Side-chain changes in a minibinder against S-adenosylmethionine decarboxylase

A helical surface that mixes acidic, basic and nonpolar side chains poses a double problem: a binder has to cover the nonpolar groups without stranding the neighboring charges away from water or a partner. Here a 65-residue minibinder faces such a site on S-adenosylmethionine decarboxylase from Syntrophoarchaeum. All structures are modeled, and every binding outcome is a prediction drawn from them, not a measurement.

Target sequence: MVEVLKLGDVDAAFTEGGAWGLSTSIDLHGCDPQLIRDPEMIKRYIDELCDLIDMKPFGEMEIVYFGEKNDNGGYSVVQFIETSLISAHFVDRTNNGYIDVFSCKPYDPELVAKFSKEFFRADDMRVHTLIRG

Starting binder: REEILKLIERLRKTKDKDEMRSLEMQLMDARHDYRKEHGEAARADIKIMIIKMLEAIEAAEKQIN

Modelled complex:
């Protein structure tokens, strides 16, 4: 069951298929609690992800905490980028992270997913790639 | 910069799970310091460092298995 498009398939969708954009949803399971509960580490992740996909942040990153710490709460983040948007939700109780990378320019979804998993030290992940258009 | 590349090489060669985790954390901090020191000029280097680190992690995991 392959849920992640290869970079070649992404390129073909944009050049031949008329795609407008690309969304990758990354569900991380078993993240390191010290990382997902630290807004500075989340900021580093977003900054480095932007470097990785060659996209420049546009405007201020918004990081907000909702709910009860170390229980049902977690950080949420949104960062506009010049071509699109990155957002994520982290859940303290489960140590899960839910990351969306939505861009009108192609990027390598497999590379993004691998980086995200390793950055937050997740046990496993579930990834979906959607062509938009 | 050279320090980060040396850490990546150690990571590629490690056969110890605890050492792998320690090196990954050292690399995370080292990339942060590098970005802070060099600003916008660091972006291309950070991308390359991340890709090399991911490749090194994959290689190390094969050795552990």
């Amino acid at each position: 069951m392959v849920e992640v498009l290869k970079l070649g398939d992404v390129d073909a969708a944009f050049t031949e298929g008329g795609a407008w954009g690309l969304s990758t949803s990354i569900d991380l399971h078993g993240c390191d609690p010290q990382l997902i509960r630290d807004p500075e580490m989340i900021k580093r992740y977003i900054d480095e992800l932007c470097d990785l996909i060659d996209m420049k942040p546009f405007g201020e990153m918004e990081i907000v905490y909702f709910g009860e710490k170390n229980d049902n709460g977690g950080y949420s983040v949104v960062q506009f980028i010049e071509t699109s948007l990155i957002s994520a939700h982290f859940v303290d109780r489960t140590n899960n992270g839910y990351i969306d990378v939505f861009s009108c320019k192609p990027y390598d979804p497999e590379l993004v997913a691998k980086f995200s998993k390793e950055f937050f030290r997740a046990d496993d992940m579930r990834v979906h790639t959607l062509i938009r258009g | 910069r050279e320090e980060i590349l040396k850490l990546i090489e150690r990571l590629r060669k490690t056969k110890d799970k605890d050492e792998m985790r320690s090196l990954e954390m050292q690399l995370m901090d080292a990339r942060h310091d590098y970005r802070k020191e060099h600003g916008e000029a660091a972006r291309a280097d950070i991308k390359i460092m991340i890709i090399k680190m991911l490749e090194a992690i994959e290689a190390a995991e094969k050795q552990i298995n």

Each step alters the reference, meaning the best design so far, which is initially the starting binder.

Step 1 makes M25A and I46T. Binder Met25, in helix 2, rests against target Arg121, and binder Ile46, in helix 3, against target Asp51. With these changes, predicted affinity falls sharply. No reliable bound arrangement emerges. Both side chains shrink, so lost packing is plausible, but their effects cannot be separated.

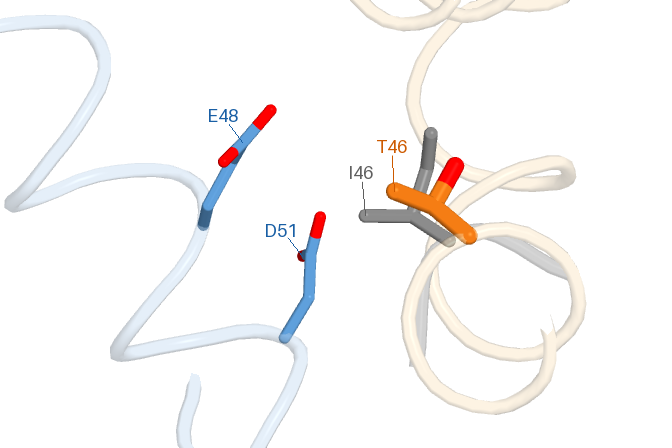
I46T is overlaid on the earlier pose near target Glu48 and Asp51, with the old side chain gray, the new one orange and target residues blue. In every panel, a dashed line is a polar contact in that particular model; the text goes by what most predictions agree on, which may be fewer bonds.

Step 2 makes L54F in helix 3, where binder Leu54 lies against target Lys114, Phe115 and Glu118. If this change goes ahead, the reference is expected to remain by far the better binder. The ring also reaches target Leu111, but contacts vanish elsewhere, including that of binder Met28 with target Leu35. The added bulk probably disturbs how the helices sit.

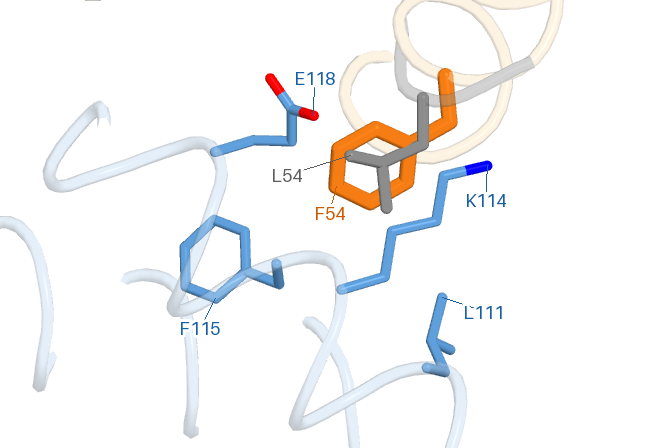
L54F is shown with target Leu111, Lys114, Phe115 and Glu118.

Step 3 pairs L54F with R35A. Binder Arg35, in helix 2, touches target Asp47 and forms a salt bridge with target Asp51. This variant is predicted to be much less able to bind. Its placement is uncertain, and since L54F is damaging alone, the cost of R35A is unknown.

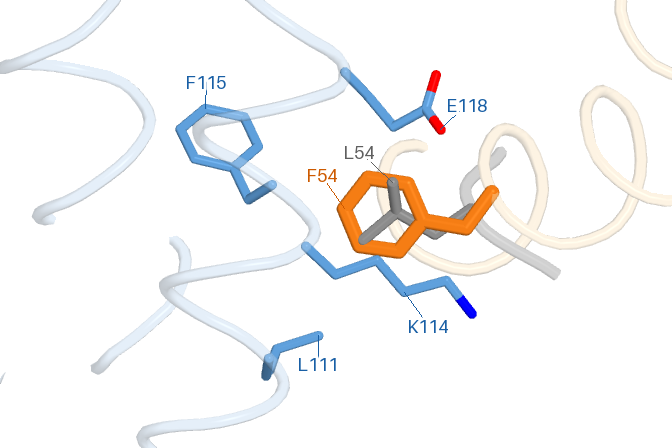
L54F in the double variant is shown with target Leu111, Lys114, Phe115 and Glu118.

Step 4 evaluates K47A in helix 3, where binder Lys47 touches target Leu52 and pairs with target Asp54. The variant is computed to bind about as strongly as the reference and is not kept. Alanine still touches Leu52, while binder Arg43 picks up a salt bridge to Asp54, which may compensate for the missing lysine.

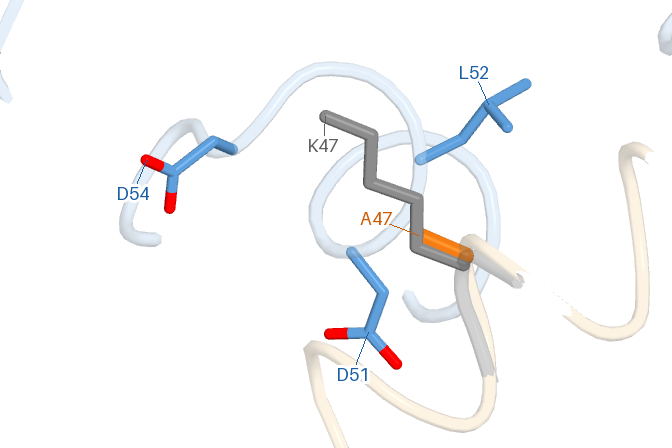
K47A is shown with target Asp51, Leu52 and Asp54.

Step 5 combines E24L and R43Y. Binder Glu24, in helix 2, pairs with target Arg121 and lies near the like charge of target Glu118. Binder Arg43, in helix 3, pairs with target Asp51 and hydrogen-bonds to the target backbone at Cys50 and Met55. Carrying both changes, the binder forms a far weaker predicted interaction than the reference. No dependable pose results, possibly because both charged anchors are gone.

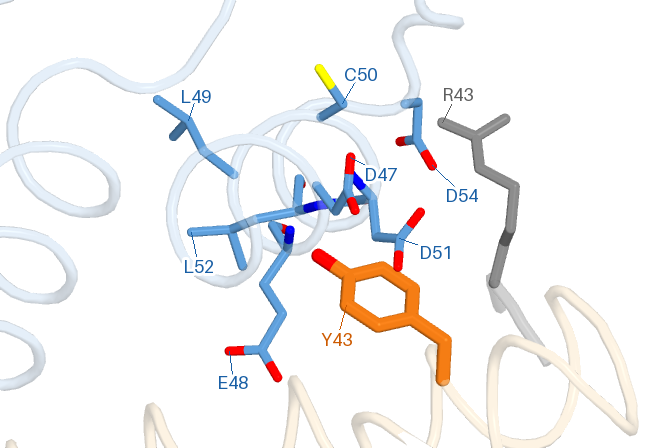
R43Y is overlaid on the earlier pose near target Asp47, Cys50, Asp51 and Asp54.

Step 6 makes D29E and L54A. Binder Asp29, in helix 2, pairs with target Arg44, while binder Leu54 covers target Lys114, Phe115 and Glu118. With these changes, predicted affinity falls. Glutamate keeps the salt bridge, but alanine loses Phe115 and only grazes the other two. Together with step 2, this suggests that position 54 suits a medium-sized side chain, although D29E may contribute.

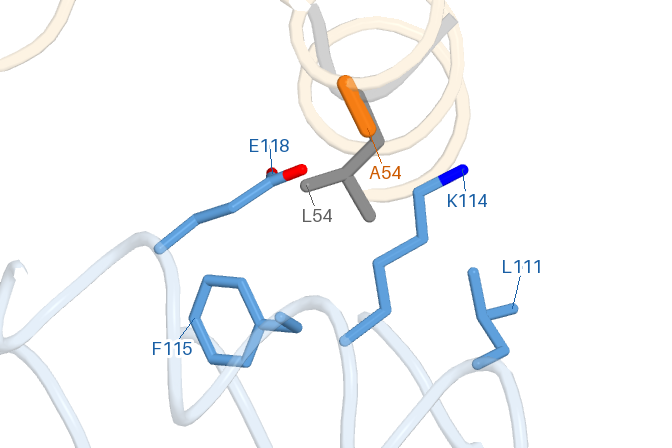
L54A is shown with target Leu111, Lys114, Phe115 and Glu118.

Step 7 makes L5Y and I46M. Binder Leu5, in helix 1, has no persistent target contact, and binder Ile46 touches target Asp51. If these changes go ahead, the reference is predicted to be outperformed, so both are carried forward. Binder Met46 spans target Glu48 and Asp51, and binder Arg35 gains a salt bridge to target Asp47, though binder Arg21 and Met28 lose contacts. Methionine's flexible reach is a likely reason, but an indirect effect of binder Tyr5, still outside the interface, remains possible.

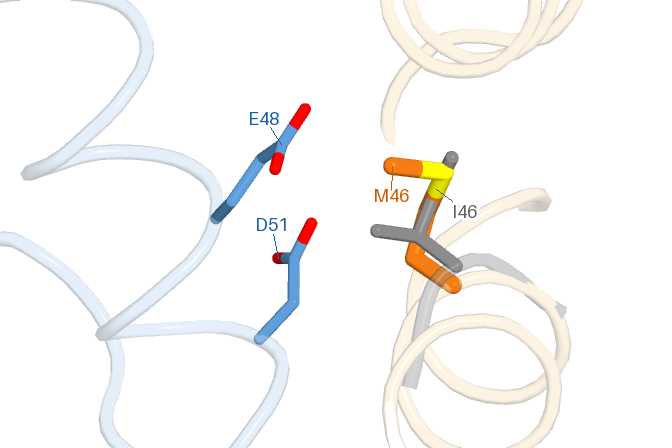
I46M is shown with target Glu48 and Asp51.

Step 8 makes A59V at a helix 3 position with no lasting target contact. The variant is predicted to be about as able to bind as the reference and is not kept. Valine does not engage the target either, which probably explains the tie.

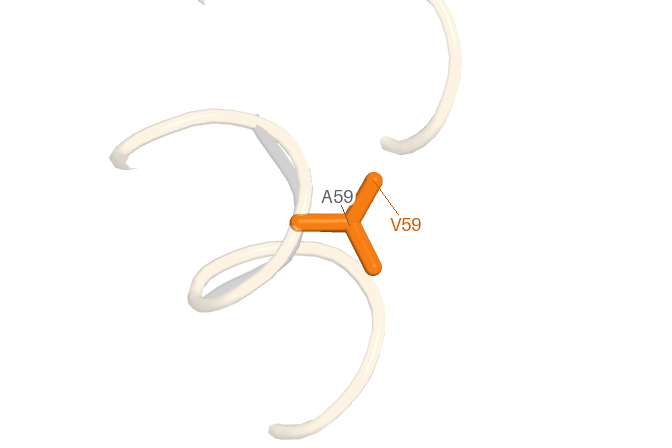
A59V is shown with no target residue close enough to draw.

Step 9 evaluates R31Y and E40D. Binder Arg31, in helix 2, forms a salt bridge with target Glu48, as binder Glu40, in helix 3, does with target Lys56. The variant is computed to bind far more weakly than the reference and cannot be placed reliably. Removing one charge and shortening the reach of another may disrupt both pairs.

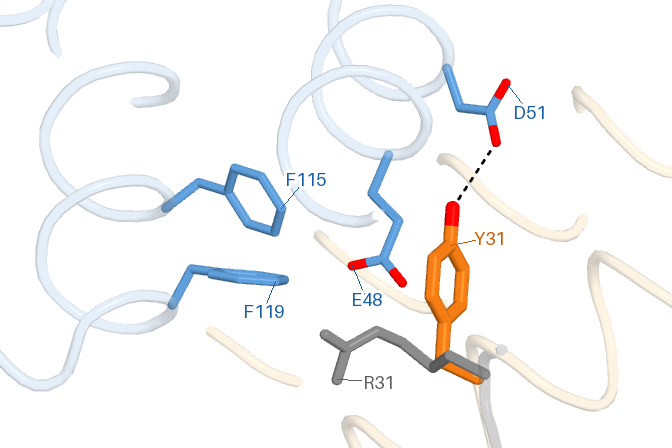
R31Y is shown with target Glu48, Asp51, Phe115 and Phe119.

Step 10 makes R43Q and I57N in helix 3. Binder Arg43 holds target Asp51 and the nearby backbone, and binder Ile57 leans on target Glu118. Carrying these changes, the binder forms a predicted interaction that roughly matches that of the reference, which stays. Glutamine hydrogen-bonds to target Asp51 and the Met55 backbone, and asparagine to Glu118. These neutral bonds may offset the lost salt bridge.

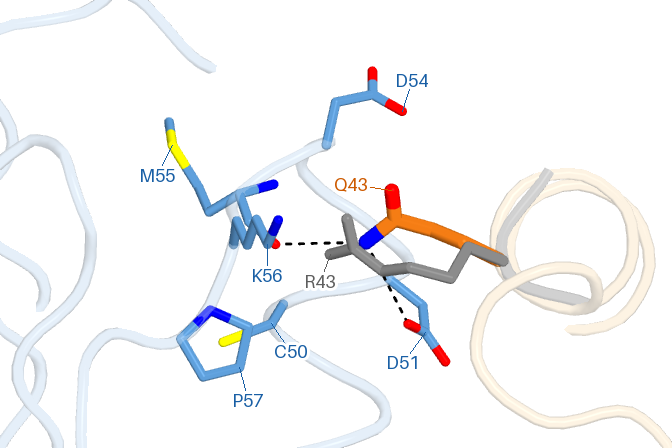
R43Q is shown with target Cys50, Asp51, Asp54 and Met55.

Step 11 alters the same arginine with R43K and adds M49F at a helix 3 position without regular target contact. With these changes, predicted affinity falls. Lysine keeps the salt bridge to target Asp51 but makes no backbone hydrogen bonds, and the phenylalanine stays off the target. Comparison with glutamine suggests that backbone bonding matters more here than charge, though neither change is isolated.

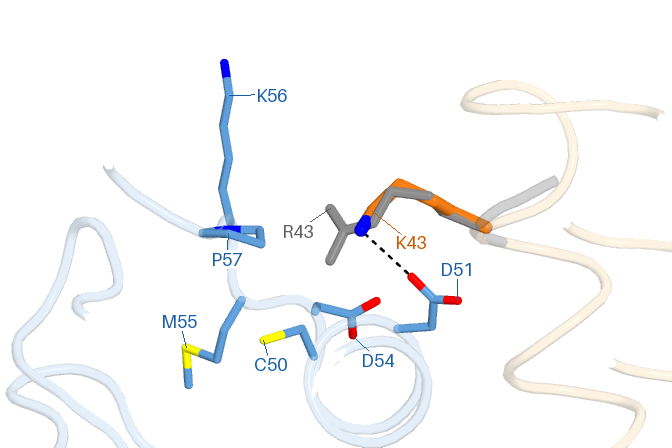
R43K is shown with target Cys50, Asp51, Asp54 and Met55.

Step 12 makes R35Y and M46Q. Binder Arg35 pairs with target Asp47 and Asp51, and binder Met46 lies across target Glu48 and Asp51. If these changes go ahead, the reference is expected to be much the better binder. Tyrosine only brushes Asp51, and glutamine no longer reaches Glu48. The acidic patch loses both a countercharge and some packing, which probably accounts for the drop.

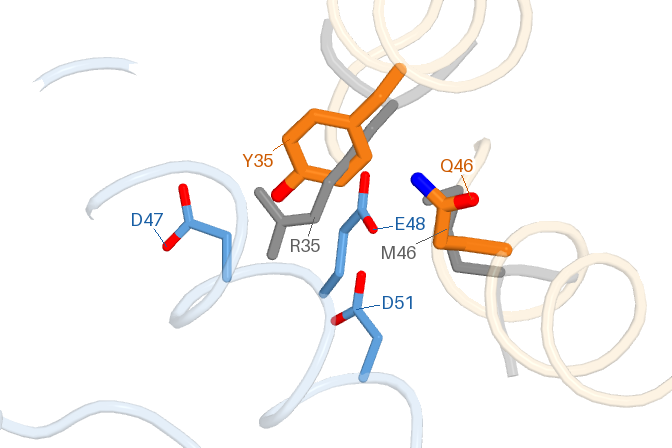
M46Q and R35Y are shown with target Asp47, Glu48 and Asp51.

Step 13 combines R35Y with I51L in helix 3, where binder Ile51 contacts target Leu52 and Leu111. The variant is predicted to be far less able to bind. Leucine keeps those contacts, but tyrosine has no stable hold on the target, and binder Arg43 and Met46 also lose contacts. Loss of Arg35, shared with step 12, is the likelier cause.

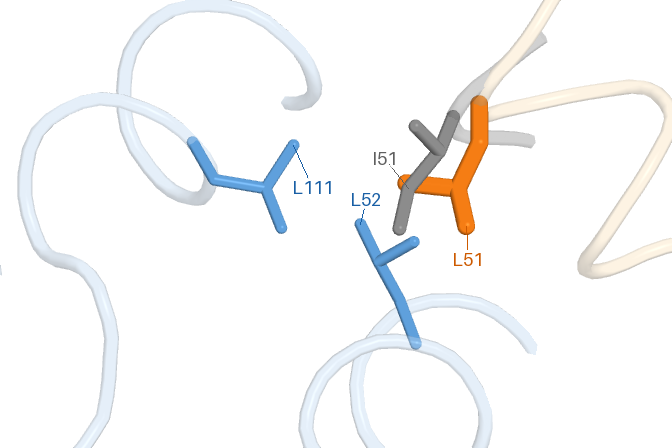
I51L is shown with target Leu52 and Leu111.

Step 14 evaluates M28F and E58K. Binder Met28, in helix 2, sits against target Leu35 and Met41, and binder Glu58, in helix 3, grazes target Lys114. The variant is computed to bind more weakly than the reference. The ring contacts target Met41, Arg44 and Phe119, binder Asp29 loses its bridge to Arg44, and the new lysine lies near Lys114. Crowding, charge repulsion or both may be responsible.

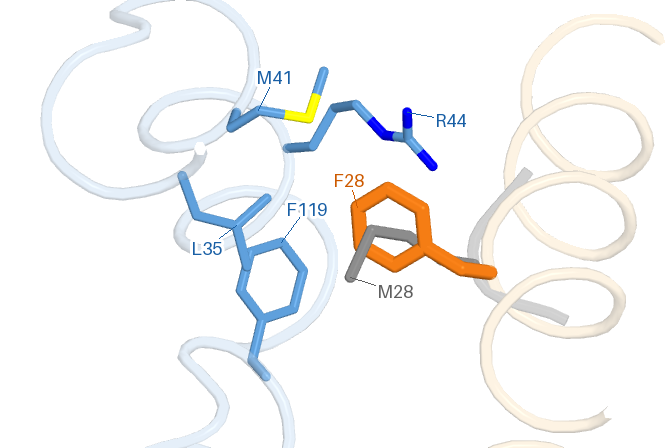
M28F is shown with target Leu35, Met41, Arg44 and Phe119.

Step 15 makes M25D and I57V. Binder Met25 only skims target Arg121 in the reference, and binder Ile57 rests on target Glu118. Carrying these changes, the binder forms a stronger predicted interaction and becomes the reference. Aspartate forms a salt bridge with Arg121, valine keeps the Glu118 contact, and binder Met28 regains target Phe119. Turning a marginal contact into a charge pair is a plausible reason, although valine may share the credit.

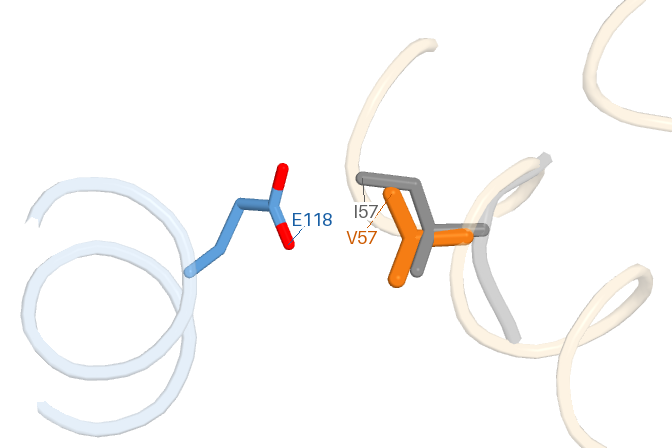
I57V is shown with target Glu118.

Step 16 makes R1P in the binder's N-terminal loop, where Arg1 has no sustained target contact. With R1P, predicted affinity rises, and the change is kept. Proline does not engage the target either, so the contacts do not explain the gain.

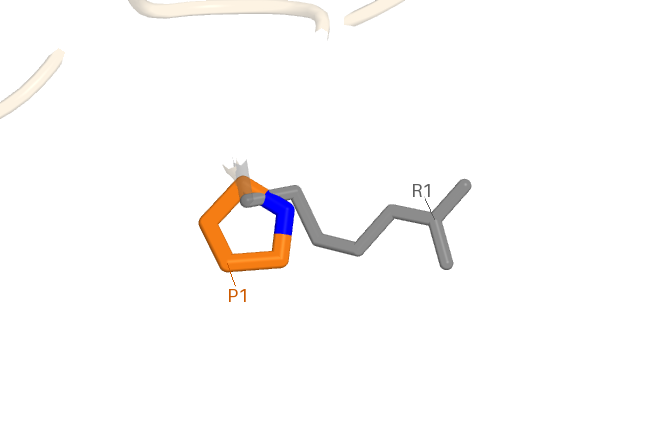
R1P is shown with no target residue close enough to draw.

The best design overall carries R1P, L5Y, M25D, I46M and I57V. It is predicted to bind far better than the starting binder, and its interface is modeled with confidence.

Final binder: PEEIYKLIERLRKTKDKDEMRSLEDQLMDARHDYRKEHGEAARADMKIMIIKMLEAVEAAEKQIN

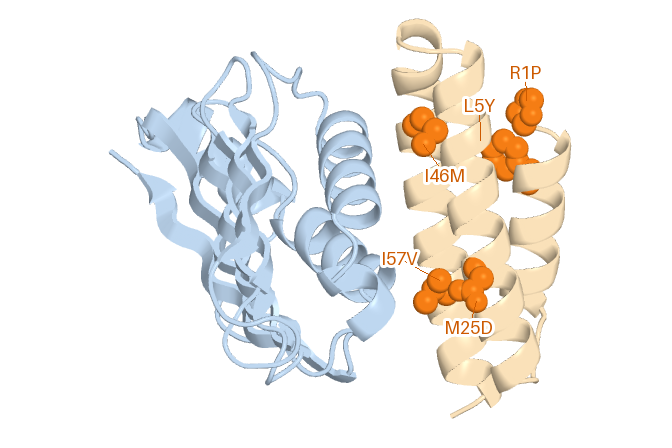
The final complex is shown with the target pale blue, the binder pale orange and side chains that differ from the start as orange spheres.

The predictions favor a binder whose helices 2 and 3 present medium-sized nonpolar side chains bordered by complementary charges. Binder Met28 covers target Leu35, Met41 and Phe119, while binder Ile50, Ile51 and Leu54 cover target Leu52, Leu111 and Phe115. The target's acidic patch of Asp47, Glu48 and Asp51 is best met by arginines at binder positions 31 and 35, methionine at 46, and a side chain at 43 that can hydrogen-bond to the target backbone. Acidic residues at binder positions 25, 29 and 58 answer target Arg121, Arg44 and Lys114, respectively. Binder positions 47, 57 and 59 appear more tolerant.

The clearest change to avoid is phenylalanine at binder position 54. On the less direct evidence of paired changes, the predictions also disfavor alanine there, tyrosine in place of the arginines at 31, 35 and 43, lysine at 43, polar residues at 46, and a ring at 28 combined with a positive charge at 58.